Researcher: Methionine keeps turning up at this site on the target, a phage tail tube assembly chaperone from Jeotgalibaca porci. The target's sequence is: MADTIKISLQKELGIKKDFEIKTSNRNIMKVTEMQLKMAQAEDTEGKTGIEIMKMSLEAIKANVDFLTDIFKLNKEQVGRLEDMDTTETTILVNRVFMRLMGNTDEEVEAIFAEPVEDGEEVGKE

The starting design is a 75-residue minibinder: MDEVSEEEIRELRREIREAFRELVHALRELRKRLNSGDFDSEDEEEFEEELRKLFRRAGRLNELMFLLMFARLRQ

Structure prediction before any mutation:
Amino acid sequence: MADTIKISLQKELGIKKDFEIKTSNRNIMKVTEMQLKMAQAEDTEGKTGIEIMKMSLEAIKANVDFLTDIFKLNKEQVGRLEDMDTTETTILVNRVFMRLMGNTDEEVEAIFAEPVEDGEEVGKE
Amino acid sequence: MDEVSEEEIRELRREIREAFRELVHALRELRKRLNSGDFDSEDEEEFEEELRKLFRRAGRLNELMFLLMFARLRQ
Repeated sequence: MADTIKISLQKELGIKKDFEIKTSNRNIMKVTEMQLKMAQAEDTEGKTGIEIMKMSLEAIKANVDFLTDIFKLNKEQVGRLEDMDTTETTILVNRVFMRLMGNTDEEVEAIFAEPVEDGEEVGKE
Repeated sequence: MDEVSEEEIRELRREIREAFRELVHALRELRKRLNSGDFDSEDEEEFEEELRKLFRRAGRLNELMFLLMFARLRQ
């Protein structure tokens, strides 16, 4: 019936309630549209430094627009989102992608649990 | 629908996890460079290269997520 996932934005935006997001065809299409925009931004070959900077600004705007639309953020919450560190906004967008694509919260969190700062690959065996 | 599809999905999830970790690493390295105050005009090419690397990492992750989505539709 209702296929929903719960996503917390407390760390990022200080919002105490959890968001219930339907894994509907509509939301999957929004993910797909966002991923297509990012795929277009992937092609940096032959682009000037100015073009790369423009692509960076467009990517930031696209991230904010996507999160605003998926979570139905109000103006105050969008303001908090625009004040976020760009790195954290990008990470949040990709976490939302993976959650909507069927990955569990545990699987997504495992990706961020081990920062790769050193040669800590020895325990992979 | 078949065993090959299940193996493909498992491999895609593994590759997604690896690509995600690479993206996070690239984002953290870029932030470190920006925060260190080392950025100047001579580092402009290096900054542009880091941005190109970041877009390549994001694109690879995107591609893998597309492939996973389509693989699951074929099941």

Modeller: It meets the target with two helices. All the structures and binding changes here are computed, and none is measured in the lab.

Researcher: Suppose someone swaps in L27T. Is that an upgrade for binding?

Modeller: No, a predicted downgrade. Leu27, on the binder's first helix, rests against the target's Thr87 and Thr90. The variant cannot be placed reliably, but threonine is shorter and more polar, so it probably covers that patch less well.

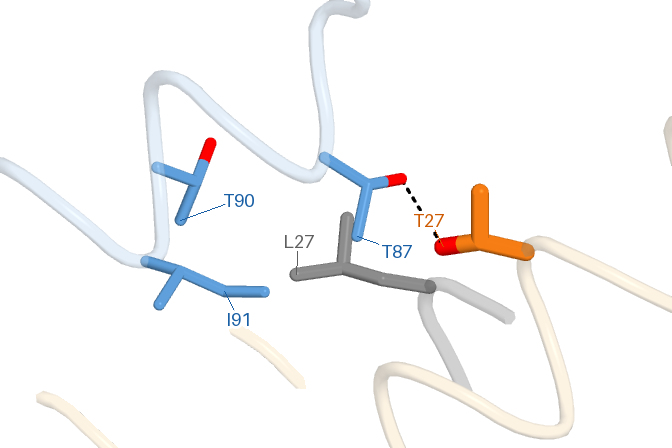
L27T beside the target's Thr87, Thr90 and Ile91, with the old side chain gray, the new one orange and target residues blue. These views use one predicted model apiece and draw its polar contacts as dashes; the text follows the consensus of the predictions, so the two can differ.

Researcher: How does L61R compare with the working design?

Modeller: It matches it closely in predicted affinity. On the second helix, Leu61 touches the target's Asn94, whereas arginine hydrogen-bonds to it and lies against Phe97. Other contacts come and go, perhaps cancelling out, and leucine stays.

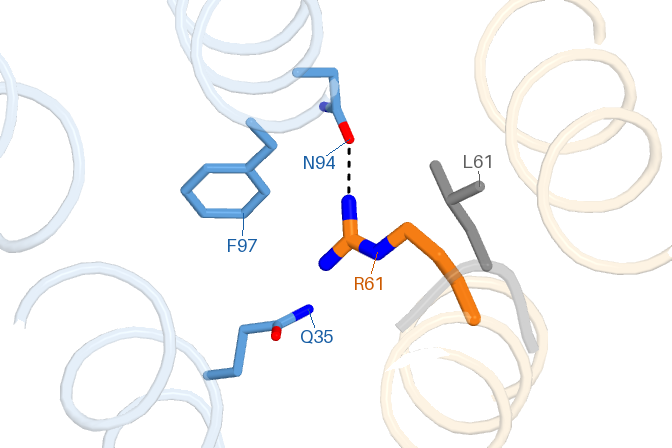
L61R with the target's Gln35, Asn94 and Phe97.

Researcher: Imagine a version differing only by I16Y/F47L. How does its affinity compare?

Modeller: Lower, by prediction, with no dependable bound structure. The binder's Ile16 meets the target's Met98, and its Phe47 meets the target's Met53. Tyrosine may crowd the first spot, or leucine underfill the second.

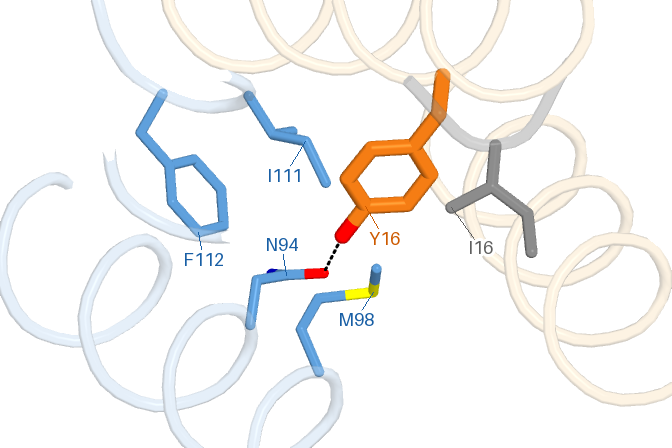
I16Y with the target's Asn94, Met98, Ile111 and Phe112.

Researcher: In what direction, if any, does R31N/F55R move binding?

Modeller: Downward in the model, which leaves the docking uncertain. The binder's Arg31 forms a salt bridge with the target's Asp85, which neutral asparagine cannot do. Its Phe55 nestles among the target's Ala41, Thr44, Met55 and Ser56, where arginine would bring charge into uncharged surroundings. Either could be responsible.

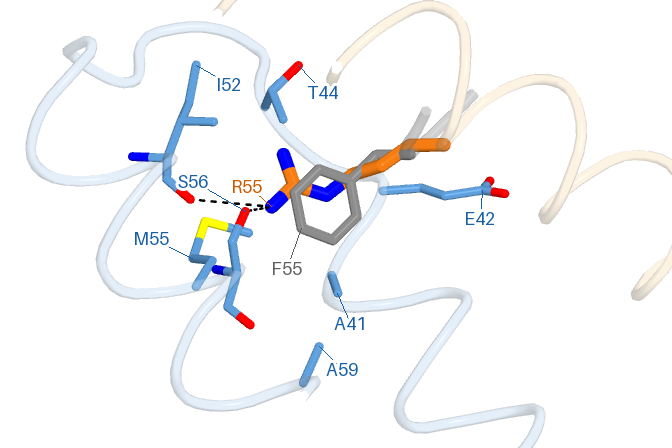
F55R amid the target's Ala41, Glu42, Thr44, Ile52, Met55, Ser56 and Ala59.

Researcher: Is the F55E variant a poorer binder than the working design?

Modeller: Yes, it is predicted to be poorer, and again its placement is unclear. This time the position changes alone. Both charges have now fared badly here, suggesting that the pocket suits a large nonpolar ring. Burying a charge means stripping away its water, which is costly without a partner.

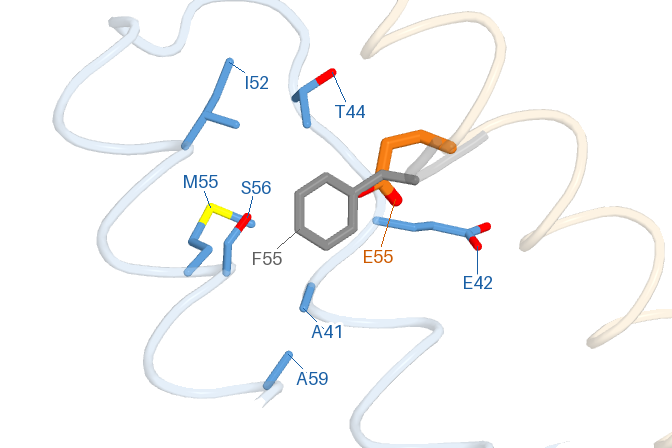
F55E amid the target's Ala41, Glu42, Thr44, Ile52, Met55, Ser56 and Ala59.

Researcher: Give a verdict on L27V/G59D: tighter, looser or the same?

Modeller: Looser, as computed, with no trustworthy complex to inspect. Valine has less reach than leucine toward the target's Thr87 and Thr90. The binder's Gly59 only grazes the target's Glu42, and aspartate there could repel that acid.

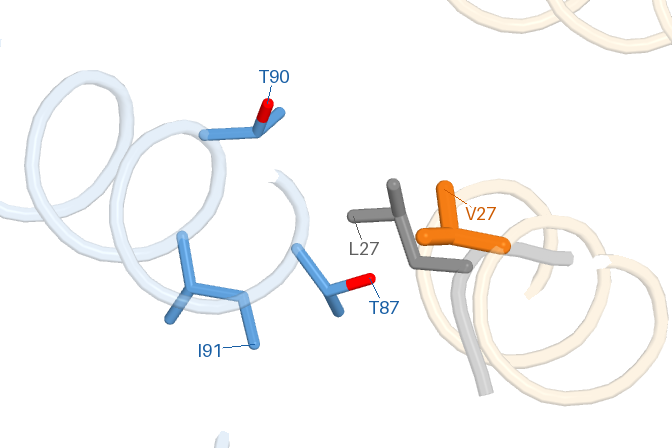
L27V with the target's Thr87, Thr90 and Ile91.

Researcher: Would F20M/E48M be an upgrade?

Modeller: No, a modelled downgrade, without a convincing binding arrangement. The binder's Phe20 lies against the target's Asn94 and Phe112, and its Glu48 against the target's Gly49. Flexible methionine may be a poor substitute for a flat ring, though the glutamate's loss could also matter.

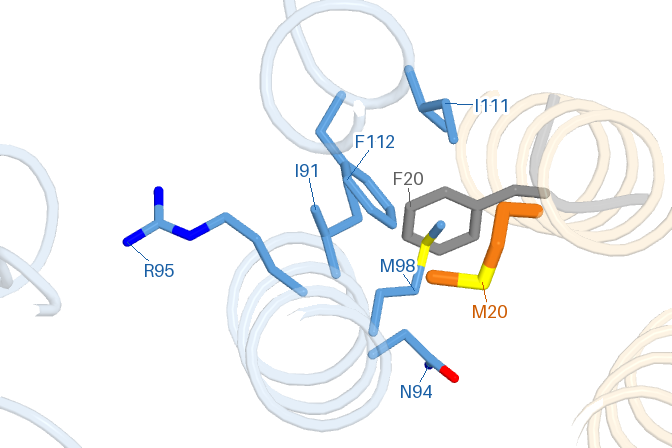
F20M with the target's Ile91, Asn94, Arg95, Met98, Ile111 and Phe112.

Researcher: How does K32E measure up to the working design?

Modeller: Its predicted affinity is about equal. Neither lysine nor glutamate at this first-helix position holds a lasting contact with the target, which may be why reversing the charge matters little. The starting sequence remains the working design.

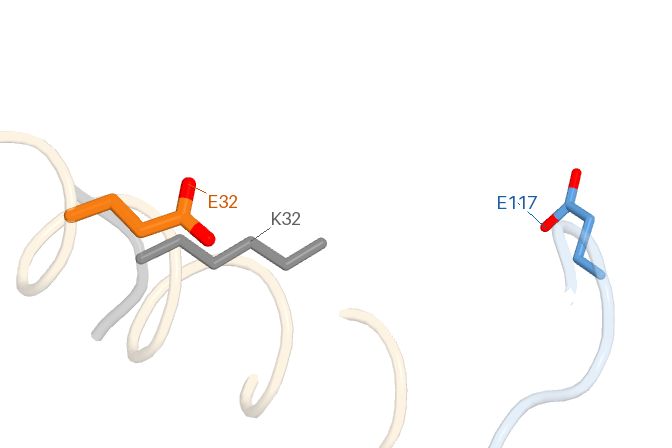
K32E with the target's Glu117.

Researcher: Picture a version differing only by F66I. What happens to affinity?

Modeller: It is predicted to be far higher. Phe66, on the binder's second helix, contacts the target's Thr32, Gln35 and Leu36, and isoleucine keeps only the latter two. The shorter list doesn't explain the gain, but a compact hydrophobic side chain may let the helices settle together better than the ring does. F66I enters the working design.

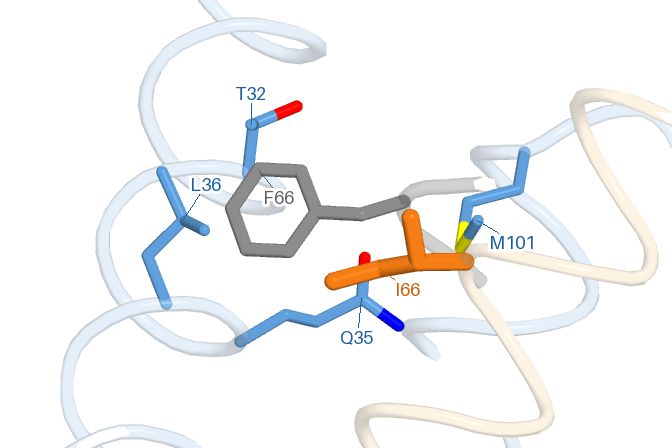
F66I with the target's Thr32, Gln35, Leu36 and Met101.

Researcher: Which way, if any, does N62Y/R72T move binding?

Modeller: Sharply downward in the prediction. Tyrosine keeps the contacts of the binder's Asn62 with the target's Gln35 and Met38, reaches Phe97 and hydrogen-bonds to Asn94. Threonine, however, gives up Arg72's hydrogen bonds to the target's Asn103 and Gly102 backbone. The binder's Arg13 also loses its salt bridge to the target's Glu107. Lost bonds or tyrosine's bulk may outweigh the additions.

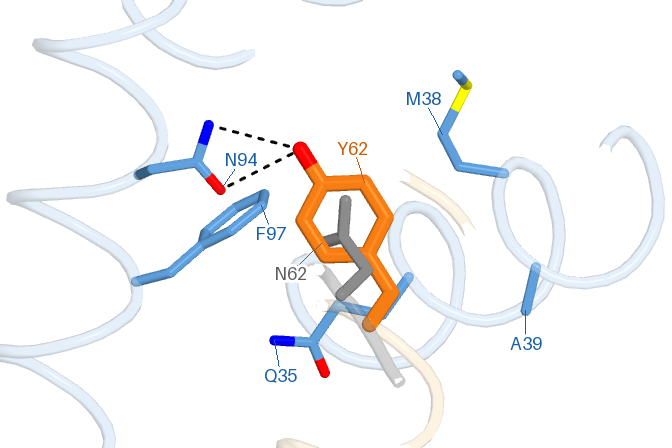
N62Y with the target's Gln35, Met38, Ala39, Asn94 and Phe97.

Researcher: Is A58N/N62A a poorer binder than the working design?

Modeller: No, it is expected to bind better. The binder's Ala58 has no regular partner, while asparagine reaches the target's Met38. Alanine at 62 still touches the target's Gln35 and Met38 with less polar bulk. Elsewhere, the binder's Leu23 and Met65 pick up the target's Thr90 and Asn94, respectively. That suggests a closer fit, though neither mutation can take the credit alone. Both are kept.

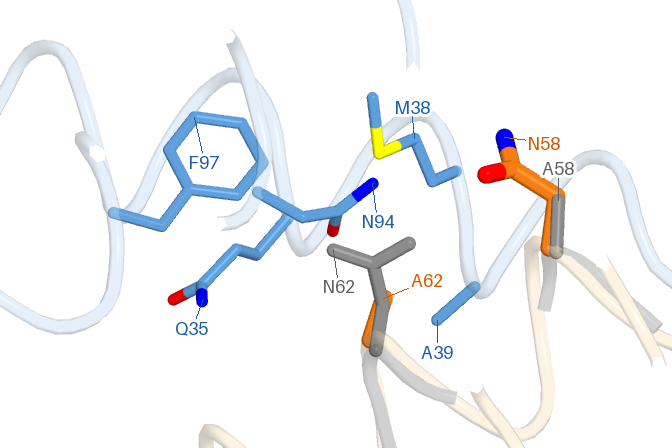
N62A and A58N with the target's Gln35, Met38, Ala39, Asn94 and Phe97.

Researcher: And E29K/G59A: tighter, looser or the same?

Modeller: Predicted looser. Binder position 29 stays clear of the target either way. Gly59 skims the target's Met38, Ala39 and Glu42, while alanine presses on the latter two. Since the variant carrying aspartate here also lost ground, space may be tight, but neither substitution appears alone.

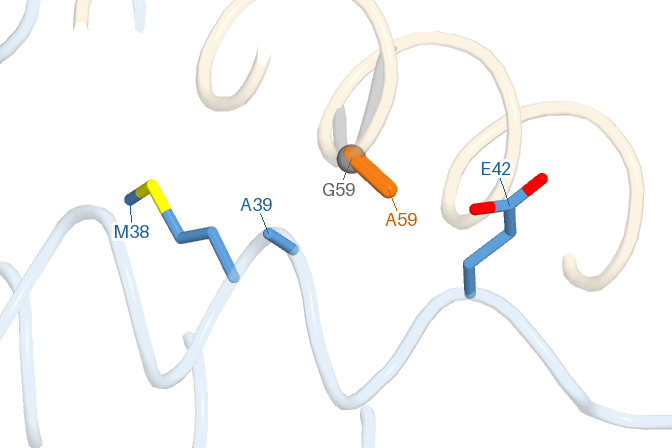
G59A with the target's Met38, Ala39 and Glu42.

Researcher: Suppose we put in L27Q/R52T. Is that an upgrade?

Modeller: No, it computes as a downgrade. Glutamine keeps leucine's contacts with the target's Thr87 and Thr90 and adds a hydrogen bond to Thr90. The binder's Arg52 hydrogen-bonds to the target's loop backbone at Thr44 and Lys47 and leans on Ile52, whereas threonine engages only Thr44. Losing that reach is a plausible cost, as is added polarity at 27.

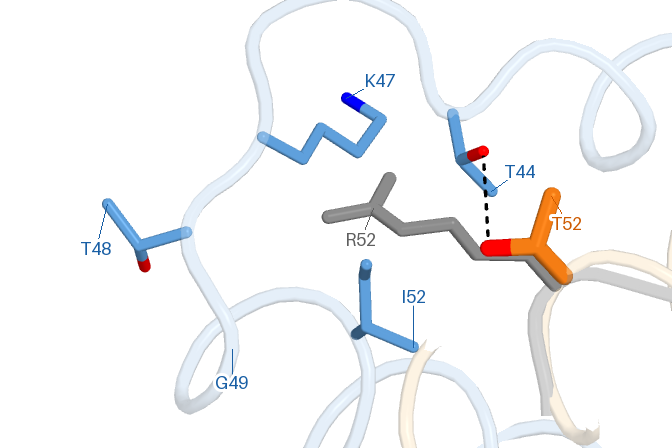
R52T with the target's Thr44, Lys47, Thr48, Gly49 and Ile52.

Researcher: How does K32R compare with the working design?

Modeller: It falls short in predicted affinity. Neither side chain steadily touches the target, so local contacts offer no explanation. Farther away, the binder's Arg72 loses its bond to the target's Gly102 backbone while other contacts appear, but the connection is unclear.

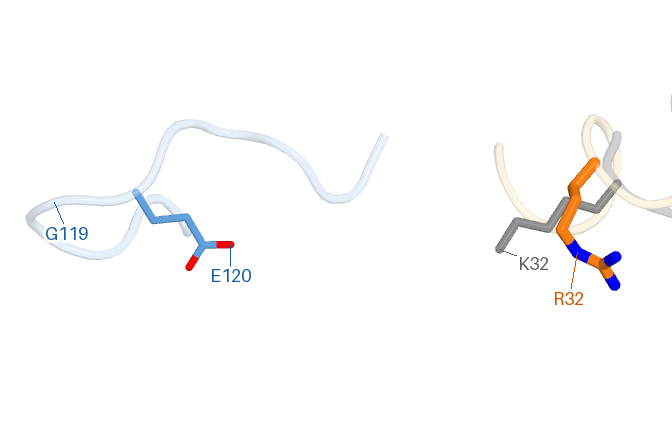
K32R with the target's Gly119 and Glu120.

Researcher: Imagine changing only L27V/L68M. How does affinity compare?

Modeller: It is modelled as much lower. Valine keeps the target's Thr87 but trades Thr90 for Ile91. The binder's Leu68 brushes the target's Met98 and Asn103, and methionine makes no consistent contact. The pair can't be separated, but every variant with a short, beta-branched residue at 27 has lost ground, and such residues also suit helices less well.

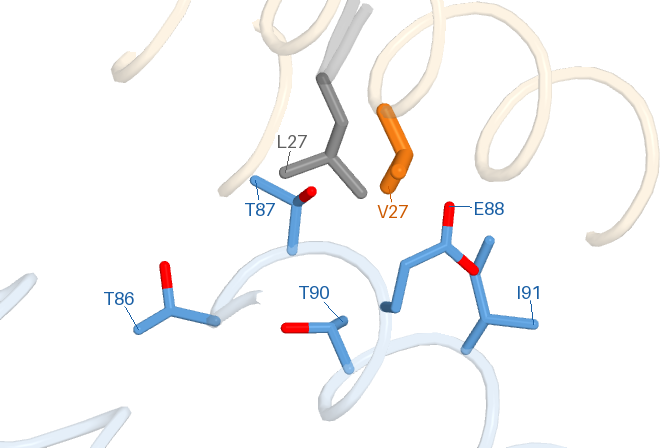
L27V with the target's Thr86, Thr87, Glu88, Thr90 and Ile91.

Researcher: In what direction, if any, does F20Q/V24P take binding?

Modeller: Steeply downward, by prediction, and no clear binding mode emerges. The binder's Phe20 and Val24 both lie on the target's Ile91, with the ring also meeting Phe112. Glutamine makes that hydrophobic contact polar, and proline, lacking a backbone amide hydrogen, probably disrupts the first helix.

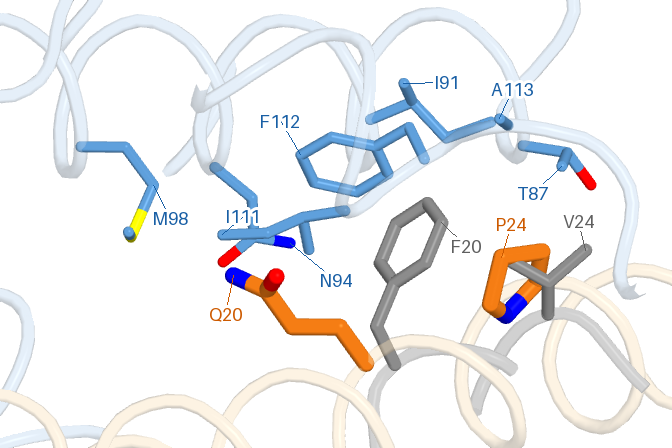
F20Q and V24P with the target's Thr87, Ile91, Asn94, Met98, Ile111, Phe112 and Ala113.

Researcher: Is L27M/M69R poorer than the working design?

Modeller: No, it is a better binder in the prediction. Methionine at 27 keeps the target's Thr87 and Thr90 and extends to Thr86. Arginine at 69 preserves the old contact with the target's Met101 and adds a hydrogen bond to Thr32. The binder's Leu23 and Leu61 lose contacts, but the extra reach of one or both new side chains seems to compensate. Both mutations carry forward.

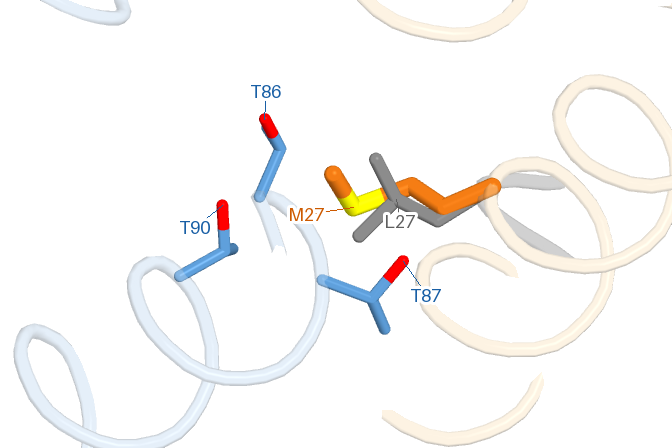
L27M with the target's Thr86, Thr87 and Thr90.

Researcher: Your verdict on K53Q/E63K: tighter, looser or the same?

Modeller: The same, as predicted. Binder position 53 has no stable partner before or after. Lysine at 63 still touches the target's Ala39 and replaces a like-charge encounter with Glu42 by a salt bridge. However, the binder's Ile66 loses the target's Leu36, and salt bridges exposed to water often add little. Neither mutation is kept.

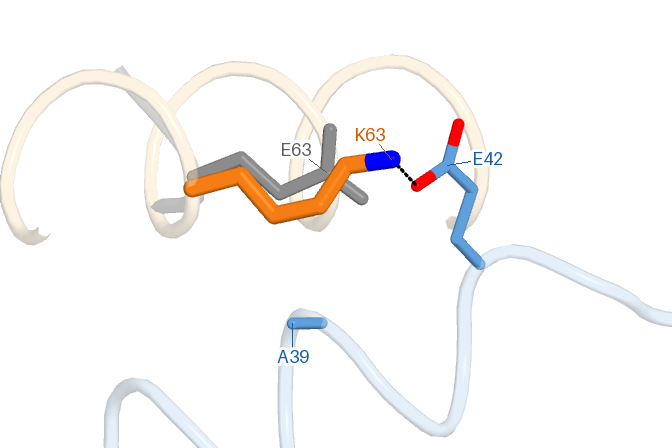
E63K with the target's Ala39 and Glu42.

Researcher: Which design comes out best overall?

Modeller: The one carrying L27M/A58N/N62A/F66I/M69R, with a confidently modelled interface and far better predicted binding than the start: MDEVSEEEIRELRREIREAFRELVHAMRELRKRLNSGDFDSEDEEEFEEELRKLFRRNGRLAELMILLRFARLRQ

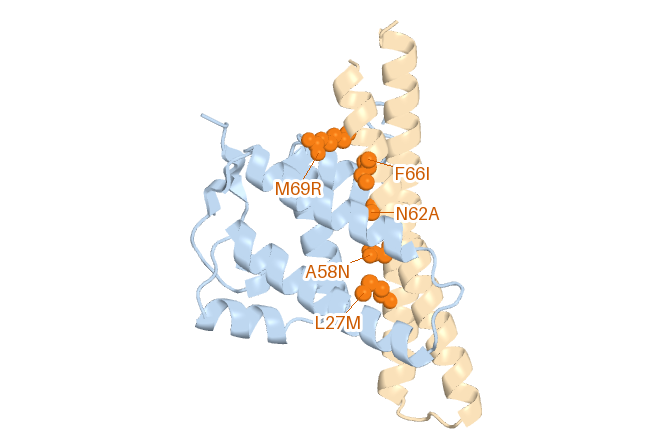
The whole final complex, with the target pale blue, the binder pale orange and side chains that differ from the start as orange spheres.

Researcher: So what does this target want from a binder?

Modeller: The predictions favor nonpolar side chains fitted to each spot. On the binder's second helix, that means the ring of Phe55 in the pocket around the target's Met55, but compact Ile66 against Gln35 and Leu36. The binder's Asn58 and Ala62 work as a pair beside the target's Met38, and its Met65 covers Phe97 and Met98. On the first helix, Phe20 and Val24 cover the target's Ile91, and position 27 appears to need a leucine or methionine for the threonine patch.

Around these, the preferred design uses arginines: the binder's Arg28 and Arg31 pair with the target's Glu88 and Asp85, while its Arg52, Arg69 and Arg72 hydrogen-bond to the target's Thr44 loop, Thr32 and Gly102 backbone, respectively.

The predictions argue against charge at binder position 55 and short or polar residues at 27. More tentatively, because the evidence comes from paired mutations, they discourage enlarging 59 or 62, replacing Phe20, shortening those arginines or putting proline in the first helix. An extra contact alone is no assurance of better predicted binding.